The target is the X-Tfes XVIPCD domain-containing protein from Xanthomonas, or possibly a single domain of it: MGRASDAHSERMSASLAHLAKEHGLERIDHVLLSNQTPRAAAGATVFVVQGEPSNPAHLRASMPTDVAVNTPVEQSMAKLQELDARTLAQAQSQAQERSMAQEEAVKPRSIG

The starting design is a 93-residue minibinder: QLSKELVAIAYKASLQGDKDAFANILYKLFVRLSKESSSMKKLLKKSSKKEIKKLFISKLKSALPASELLKEEIKNFENGISKAFDYFKKANQ

Computed backbone of the complex, before any changes:
């Protein structure tokens, strides 16, 4: 039996899952921390990356590290549910449009 | 067309010190320019890396005062342009 993650790790994972999904990433291949700048300490921003970071065509998204480690897991999961609900509503609208178009195409003609 | 405002935004992104993030921004910019304008698509296809760097630097200098343009930061900007353009040319040949 593996040990449970600490609270910061669990919060980080949920926050990054939401971040990735919100920005259209299909997977997280890398988690990277920002470099030090004159205005920010090293690691102030966390990035999720799909693809290789050295390939300029990769996909990425970011959020402040302190937000990621401190956002309660429940809050991140609620945001994911909101995204899932939006995606489902869009899929239902597309299915309804397809069904209505299919029904019109097969309607028997009236003979008058 | 490549606007000086777009180049200035790209330059300011380069100041964050993350070469991979910056190359990603520039790659996306090349793709966007190529999609938005036939003349830009042709220009990017015909141009050498040196010519593209010169174009970006010229636009940058017209967008920002010299006091905001530090030698080391311009060199980093040029390096990111080179990397992103190499990948763009390979992907779009």
């Amino acid at each position: 039996m593996g040990r449970a993650s600490d609270a910061h790790s669990e919060r980080m994972s949920a926050s990054l899952a939401h971040l990735a999904k919100e920005h259209g990433l299909e997977r997280i291949d890398h988690v990277l921390l920002s470099n030090q700048t004159p205005r920010a300490a090293a690691g102030a921003t966390v990035f999720v990356v799909q693809g290789e970071p050295s390939n300029p065509a990769h996909l990425r998204a970011s959020m402040p590290t302190d937000v990621a480690v401190n956002t309660p897991v429940e809050q991140s999961m609620a945001k994911l549910q909101e995204l899932d609900a939006r995606t489902l509503a869009q899929a239902q609208s597309q299915a309804q449009e397809r069904s209505m178009a299919q029904e019109e195409a097969v309607k028997p003609r009236s003979i008058g | 067309q490549l606007s000086k405002e777009l180049v200035a935004i790209a330059y300011k992104a380069s100041l964050q010190g993350d070469k991979d993030a910056f190359a990603n921004i520039l790659y996306k910019l090349f793709v966007r320019l190529s999609k938005e304008s036939s003349s830009m698509k042709k220009l990017l296809k015909k141009s050498s890396k040196k010519e593209i760097k010169k174009l970006f630097i010229s636009k940058l200098k017209s967008a920002l005062p010299a006091s905001e343009l530090l030698k080391e930061e311009i060199k980093n900007f040029e390096n990111g342009i080179s990397k992103a353009f190499d990948y763009f040319k390979k992907a779009n040949q």

The site centres on a target loop running from P53 to H58, together with R60 on the following strand and N35 on another loop. In a binder loop, the backbone of G17 hydrogen-bonds to target N35, and D18 forms a salt bridge with target R60. Binder helix 2 presents D20, A21, A23, N24 and Y27 to the site, and helix 5 adds Y87.

All structures and effects on binding here are a prediction model's estimates, not measured results. Each candidate is made from the best design so far, called the reference, and compared with it.

The first candidate is A23→K/N24→S. Binder A23 rests on target P56, while N24 lies against target H58 and hydrogen-bonds to the backbone of P56 and H58. This variant is predicted to engage the target far less strongly than the reference does, and it has no reliable bound position. Serine may be too short to reach the backbone, or lysine too long for alanine's place; the pair does not separate these possibilities.

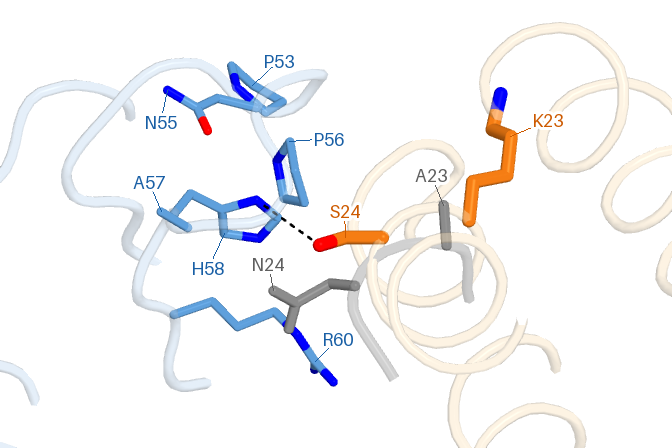
A23→K/N24→S near target P56, A57 and H58, with old side chains in gray, new ones in orange and target residues in blue. Here and below, any dashes link polar atoms that lie close in one sampled model; the description keeps to bonds found in a majority of the models.

G17→L adds a side chain to the binder residue whose backbone bonds to target N35. Per the model, binding moves sharply downward, and the placement of the binder becomes uncertain. Glycine allows backbone angles that other residues resist, and this loop may need them to meet the target.

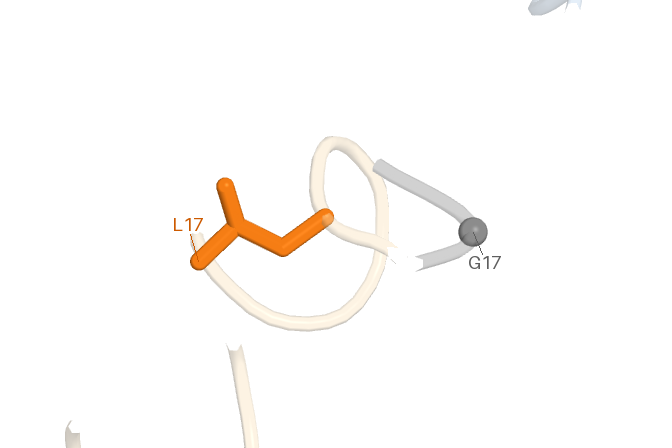
G17→L, with the variant laid onto the reference pose.

G17→I/Y27→W changes that same glycine beside target N35 and enlarges the binder tyrosine that covers target P56 and A57. If the pair is introduced, the predicted verdict is severe impairment, with no dependable complex. Given the leucine result, losing glycine could be enough, so little can be concluded about tryptophan.

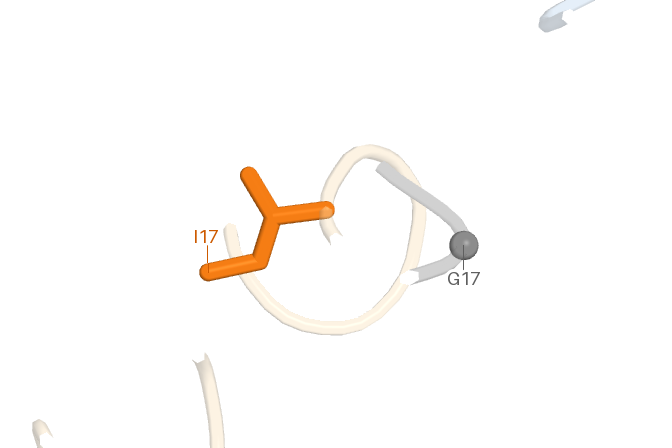
The G17→I mutation, superimposed on the reference pose.

In D18→G/Y87→T, the binder residues replaced are the salt-bridge partner of target R60 and the ring lying on target N55 and P56. The variant is expected to hold the target much less strongly than the reference, and the model cannot settle on how it docks. Either the missing charge or the missing ring could be responsible.

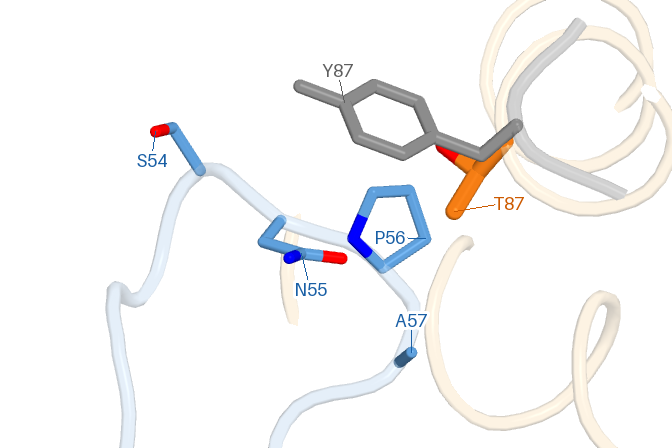
Y87→T overlaid on the reference pose, beside target S54, N55, P56 and A57.

K28→R alters a lysine on binder helix 2 that only grazes target H58. Computed binding moves upward, and this candidate becomes the reference. The arginine brushes target L59. Elsewhere, binder K83 gains a hydrogen bond to the backbone of target S54, and binder A21 eases away from target R60. A small shift in seating may be involved, but the arginine's own contact does not explain the gain.

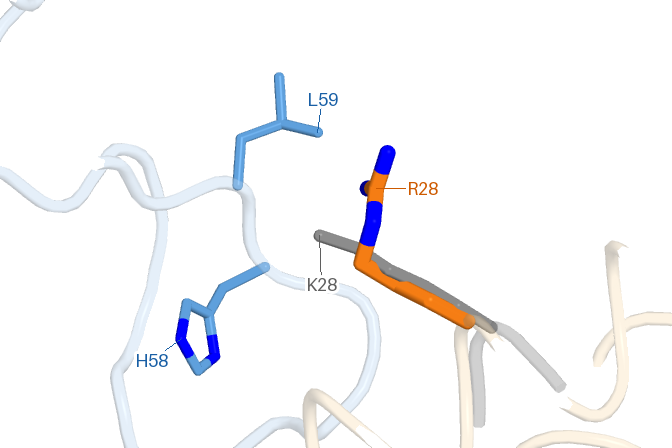
K28→R beside target H58 and L59.

A84→L lengthens a residue on binder helix 5 that is just within reach of target P56. The model's verdict is a large impairment, and no credible bound arrangement emerges. A light contact need not mean spare room: leucine probably crowds the proline or the binder's own neighbouring side chains.

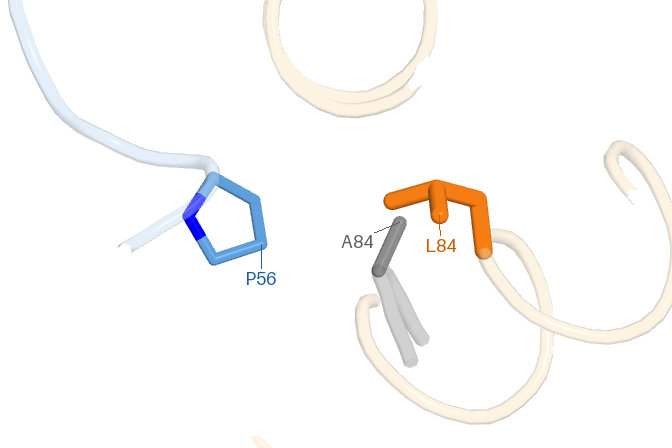
A84→L next to target P56.

G17→V/Y27→M returns to the binder glycine at target N35 and the tyrosine over target P56 and A57. This variant is predicted to engage far more weakly than the reference, without a well-defined pose. Valine, like the leucine and isoleucine before it, plausibly restricts a loop that relies on glycine. Methionine's share cannot be read from this pair.

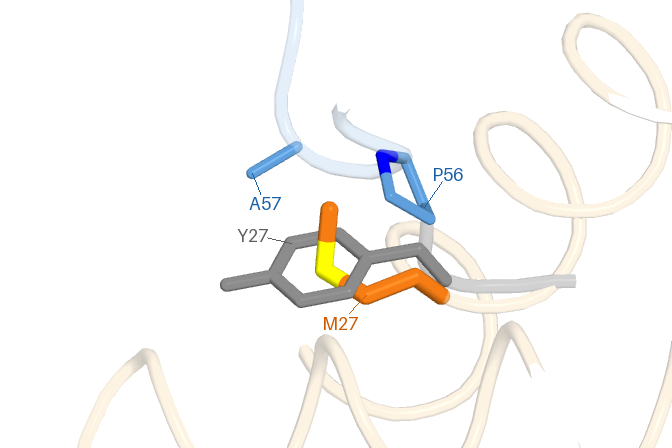
Y27→M laid onto the reference pose, with target P56 and A57.

A84→I puts a side chain that branches near the backbone in place of the binder alanine that skims target P56. Per the model, binding moves far downward, and the binder finds no clear seat on the target. Isoleucine and leucine differ in shape but fare alike, which suggests that added bulk is the problem at this position.

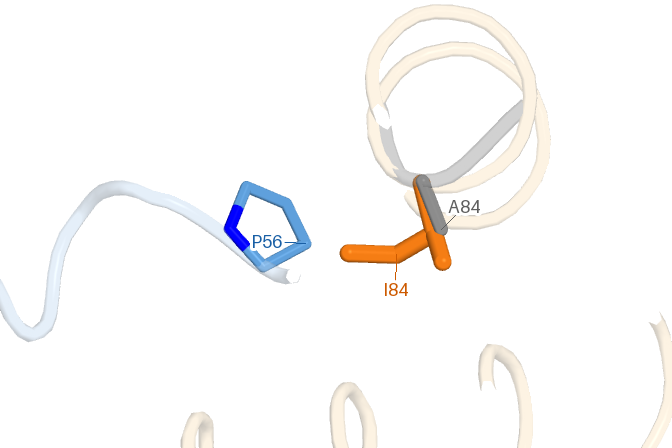
A84→I superimposed on the reference pose, next to target P56.

N24→L puts a nonpolar side chain of similar size in place of the binder amide that bonds to the backbone of target P56 and H58. Modelled binding falls steeply, and the docking is unresolved. Leucine's side chain cannot form hydrogen bonds, so it would likely cover polar backbone groups while leaving them without a partner.

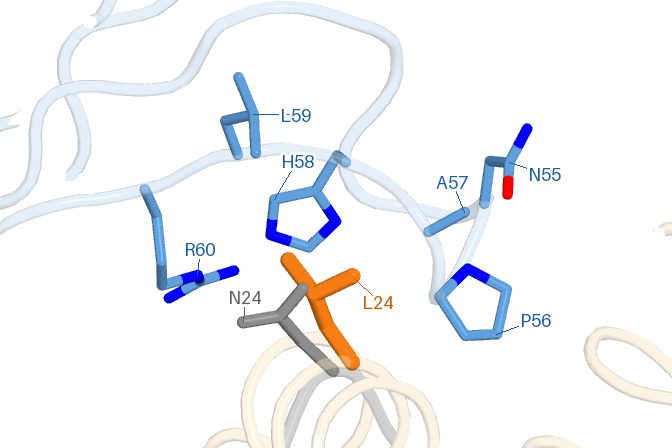
N24→L on the reference pose, facing the target stretch from N55 to R60.

Y27→L changes only the binder ring that rests on target P56 and A57. With this mutation, the computed verdict is heavy impairment, and the model offers no trustworthy complex. Leucine is hydrophobic but shorter than tyrosine and lacks its flat face. Proline often packs well against aromatic rings, which may be what this position supplies.

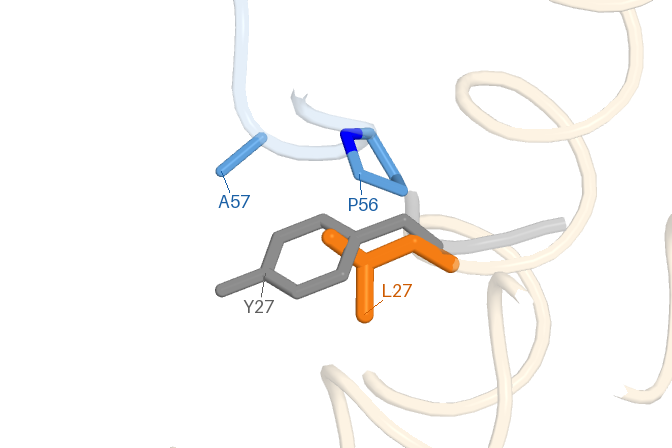
Y27→L beside target P56 and A57.

A23→I/K83→L changes binder residues that both lean on target P56, with K83 also bonding to the backbone of target S54. The variant is predicted to engage about as strongly as the reference, which stays in place. I23 keeps the proline contact, L83 has no lasting contact with the target, and binder Y87 slips off target N55. The lysine's hydrogen bond appears dispensable, although a gain from isoleucine could be masking its loss.

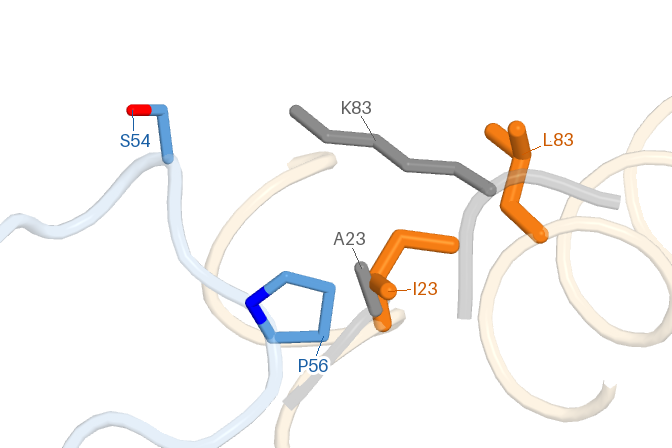
A23→I/K83→L near target S54 and P56.

N24→W brings a large ring to the binder position that lies against target H58 and bonds to the loop's backbone. Per the model, binding drops far below that of the reference, and no convincing pose is found. Tryptophan can donate a hydrogen bond, but it presumably cannot reproduce the geometry of a compact amide that both donates and accepts.

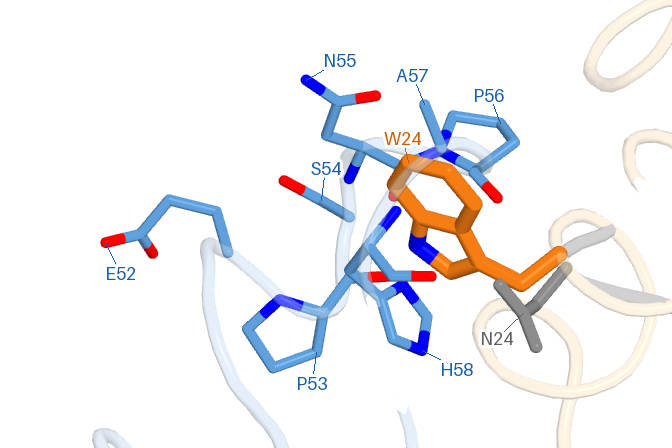
N24→W overlaid on the reference pose, along the target stretch from E52 to H58.

Y87→L replaces the binder tyrosine lying across target N55 and P56. If it is introduced, the expected result is a major impairment, with the binder's position left in doubt. This time the tyrosine is changed alone, and the result suggests that a smaller aliphatic group cannot cover the loop as the ring does.

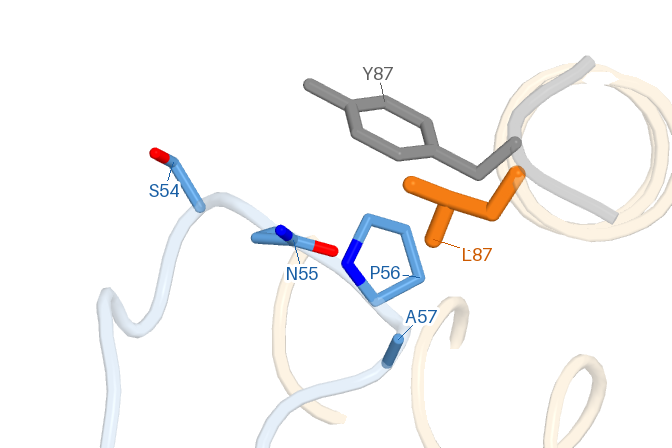
Y87→L on the reference pose, near target S54, N55, P56 and A57.

A21→F/F22→A swaps neighbours on binder helix 2. A21 makes only glancing contact with target R60, and F22 has no consistent contact with the target. The variant is predicted to engage more strongly than the reference and takes its place, carrying K28→R along.

F21 now packs against target F47 and R60. Binder Y87 extends its contact to target A57, while binder K83 gives up its bond to target S54. The new nonpolar packing is a likely source of the gain, though the effect of removing the ring at position 22 is not isolated.

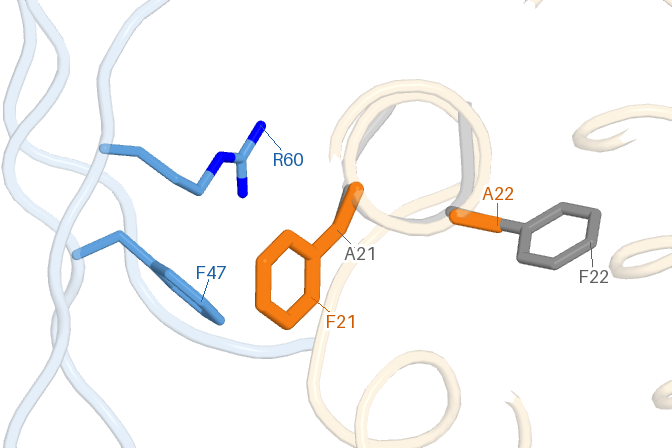
A21→F/F22→A with target F47 and R60.

Y87→W enlarges the binder ring that now spans target N55, P56 and A57. Predicted binding moves a long way downward, and the complex is no longer well defined. Being aromatic is apparently not enough here. The wider indole may not fit, or tyrosine's hydroxyl may matter in a way the contacts do not show.

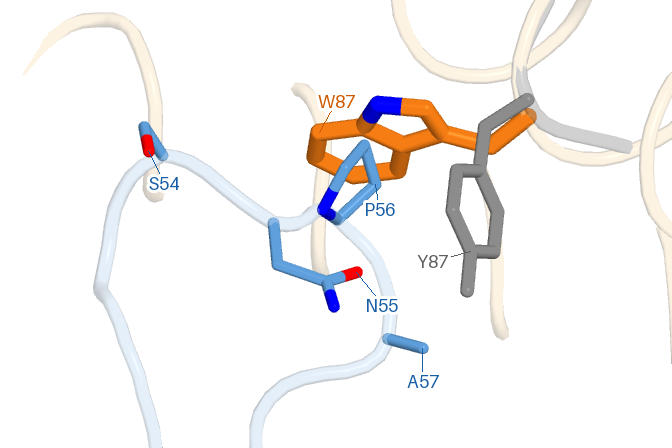
Y87→W superimposed on the reference pose, by target S54, N55, P56 and A57.

D18→Y exchanges the binder aspartate paired with target R60 for a neutral aromatic residue. The modelled verdict is severe impairment, with no reliable docking. Tyrosine gives up the salt bridge and adds bulk next to binder G17, and either could be costly. The earlier candidate with glycine here also lacks the charge, which is consistent with a role for it.

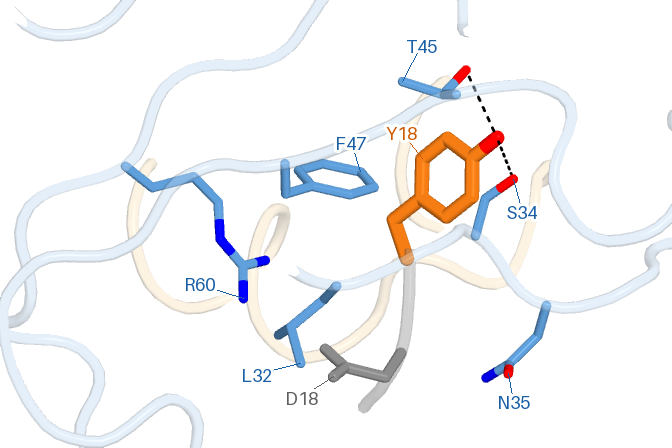
D18→Y among target L32, S34, N35, T45, F47 and R60.

Y87→R places a long, positively charged side chain where the binder's tyrosine meets target N55, P56 and A57. This variant is expected to bind much less strongly than the reference, and the model cannot place it with any certainty. Arginine has a flat tip, but its flexibility and charge probably make it a poor substitute for a rigid ring against proline.

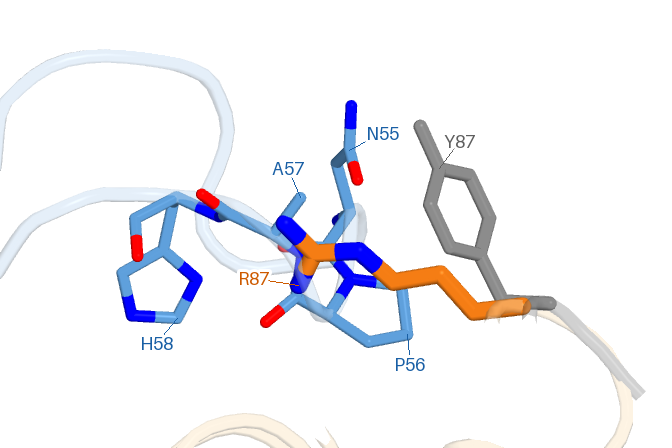
Y87→R laid onto the reference pose, with target N55, P56, A57 and H58.

D20→N removes the charge from the binder residue that sits against target P53. Per the model, binding moves neither appreciably up nor down, so the reference keeps its aspartate. Asparagine makes the same contact with the proline. The side chains are nearly identical in shape, suggesting that this contact does not depend on charge.

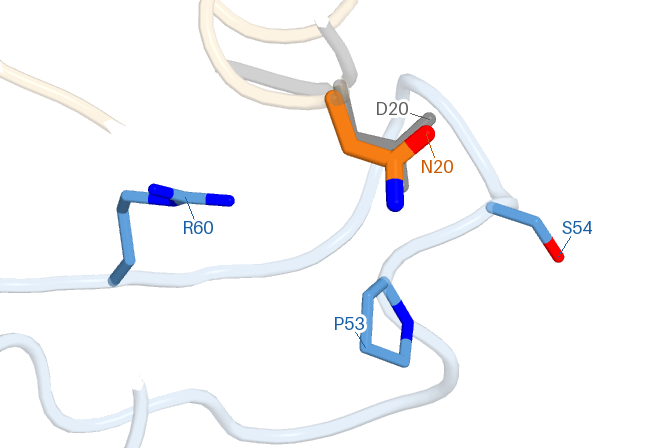
D20→N near target P53, S54 and R60.

F21→I substitutes a branched aliphatic side chain for the binder ring that contacts target F47 and R60. If it is introduced, the predicted verdict is improvement, and the candidate becomes the reference. I21 keeps the same partners, and binder Q16 and D18 now also pack against target F47. The more compact side chain may let the neighbouring binder loop settle closer while still supplying nonpolar surface.

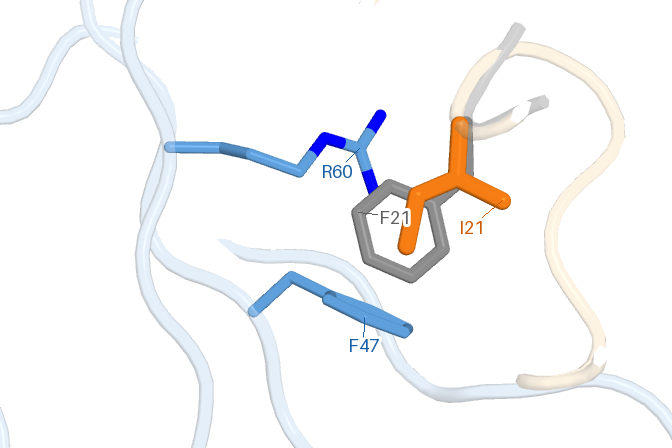
F21→I against target F47 and R60.

The best design of the series carries A21→I/F22→A/K28→R relative to the start, and it is predicted to bind far better, with a confidently modelled interface. Its sequence is: QLSKELVAIAYKASLQGDKDIAANILYRLFVRLSKESSSMKKLLKKSSKKEIKKLFISKLKSALPASELLKEEIKNFENGISKAFDYFKKANQ

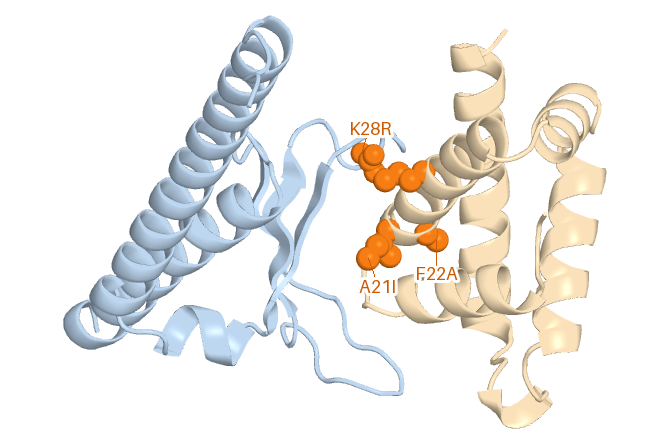
The whole final complex, with the target in pale blue, the binder in pale orange and the side chains that differ from the start as orange spheres.

Against this target, the predictions favor a binder that closely fits the loop around target P56. That means asparagine at binder position 24 to hydrogen-bond with the loop's backbone, tyrosines at 27 and 87 to cover the proline and its neighbours, and a small alanine at 84. In the binder's own loop, they favor glycine at 17, with its backbone bonded to target N35, and aspartate at 18 opposite target R60. Position 21 does best with a compact hydrophobic side chain against target F47 and R60, tested only alongside alanine at 22, and arginine is preferred to lysine at 28.

Binder position 20 tolerates a neutral amide, and 23 and 83 tolerate a joint hydrophobic change. The final model also has binder L15 and E73 at target R39, binder L70 at target P38 and binder Q16 bonded to target S62, though no candidate mutates these residues. The predictions argue against bulk at binder positions 17 or 84, against giving up the acid at 18 or the amide at 24, and against treating either tyrosine as a generic hydrophobic residue.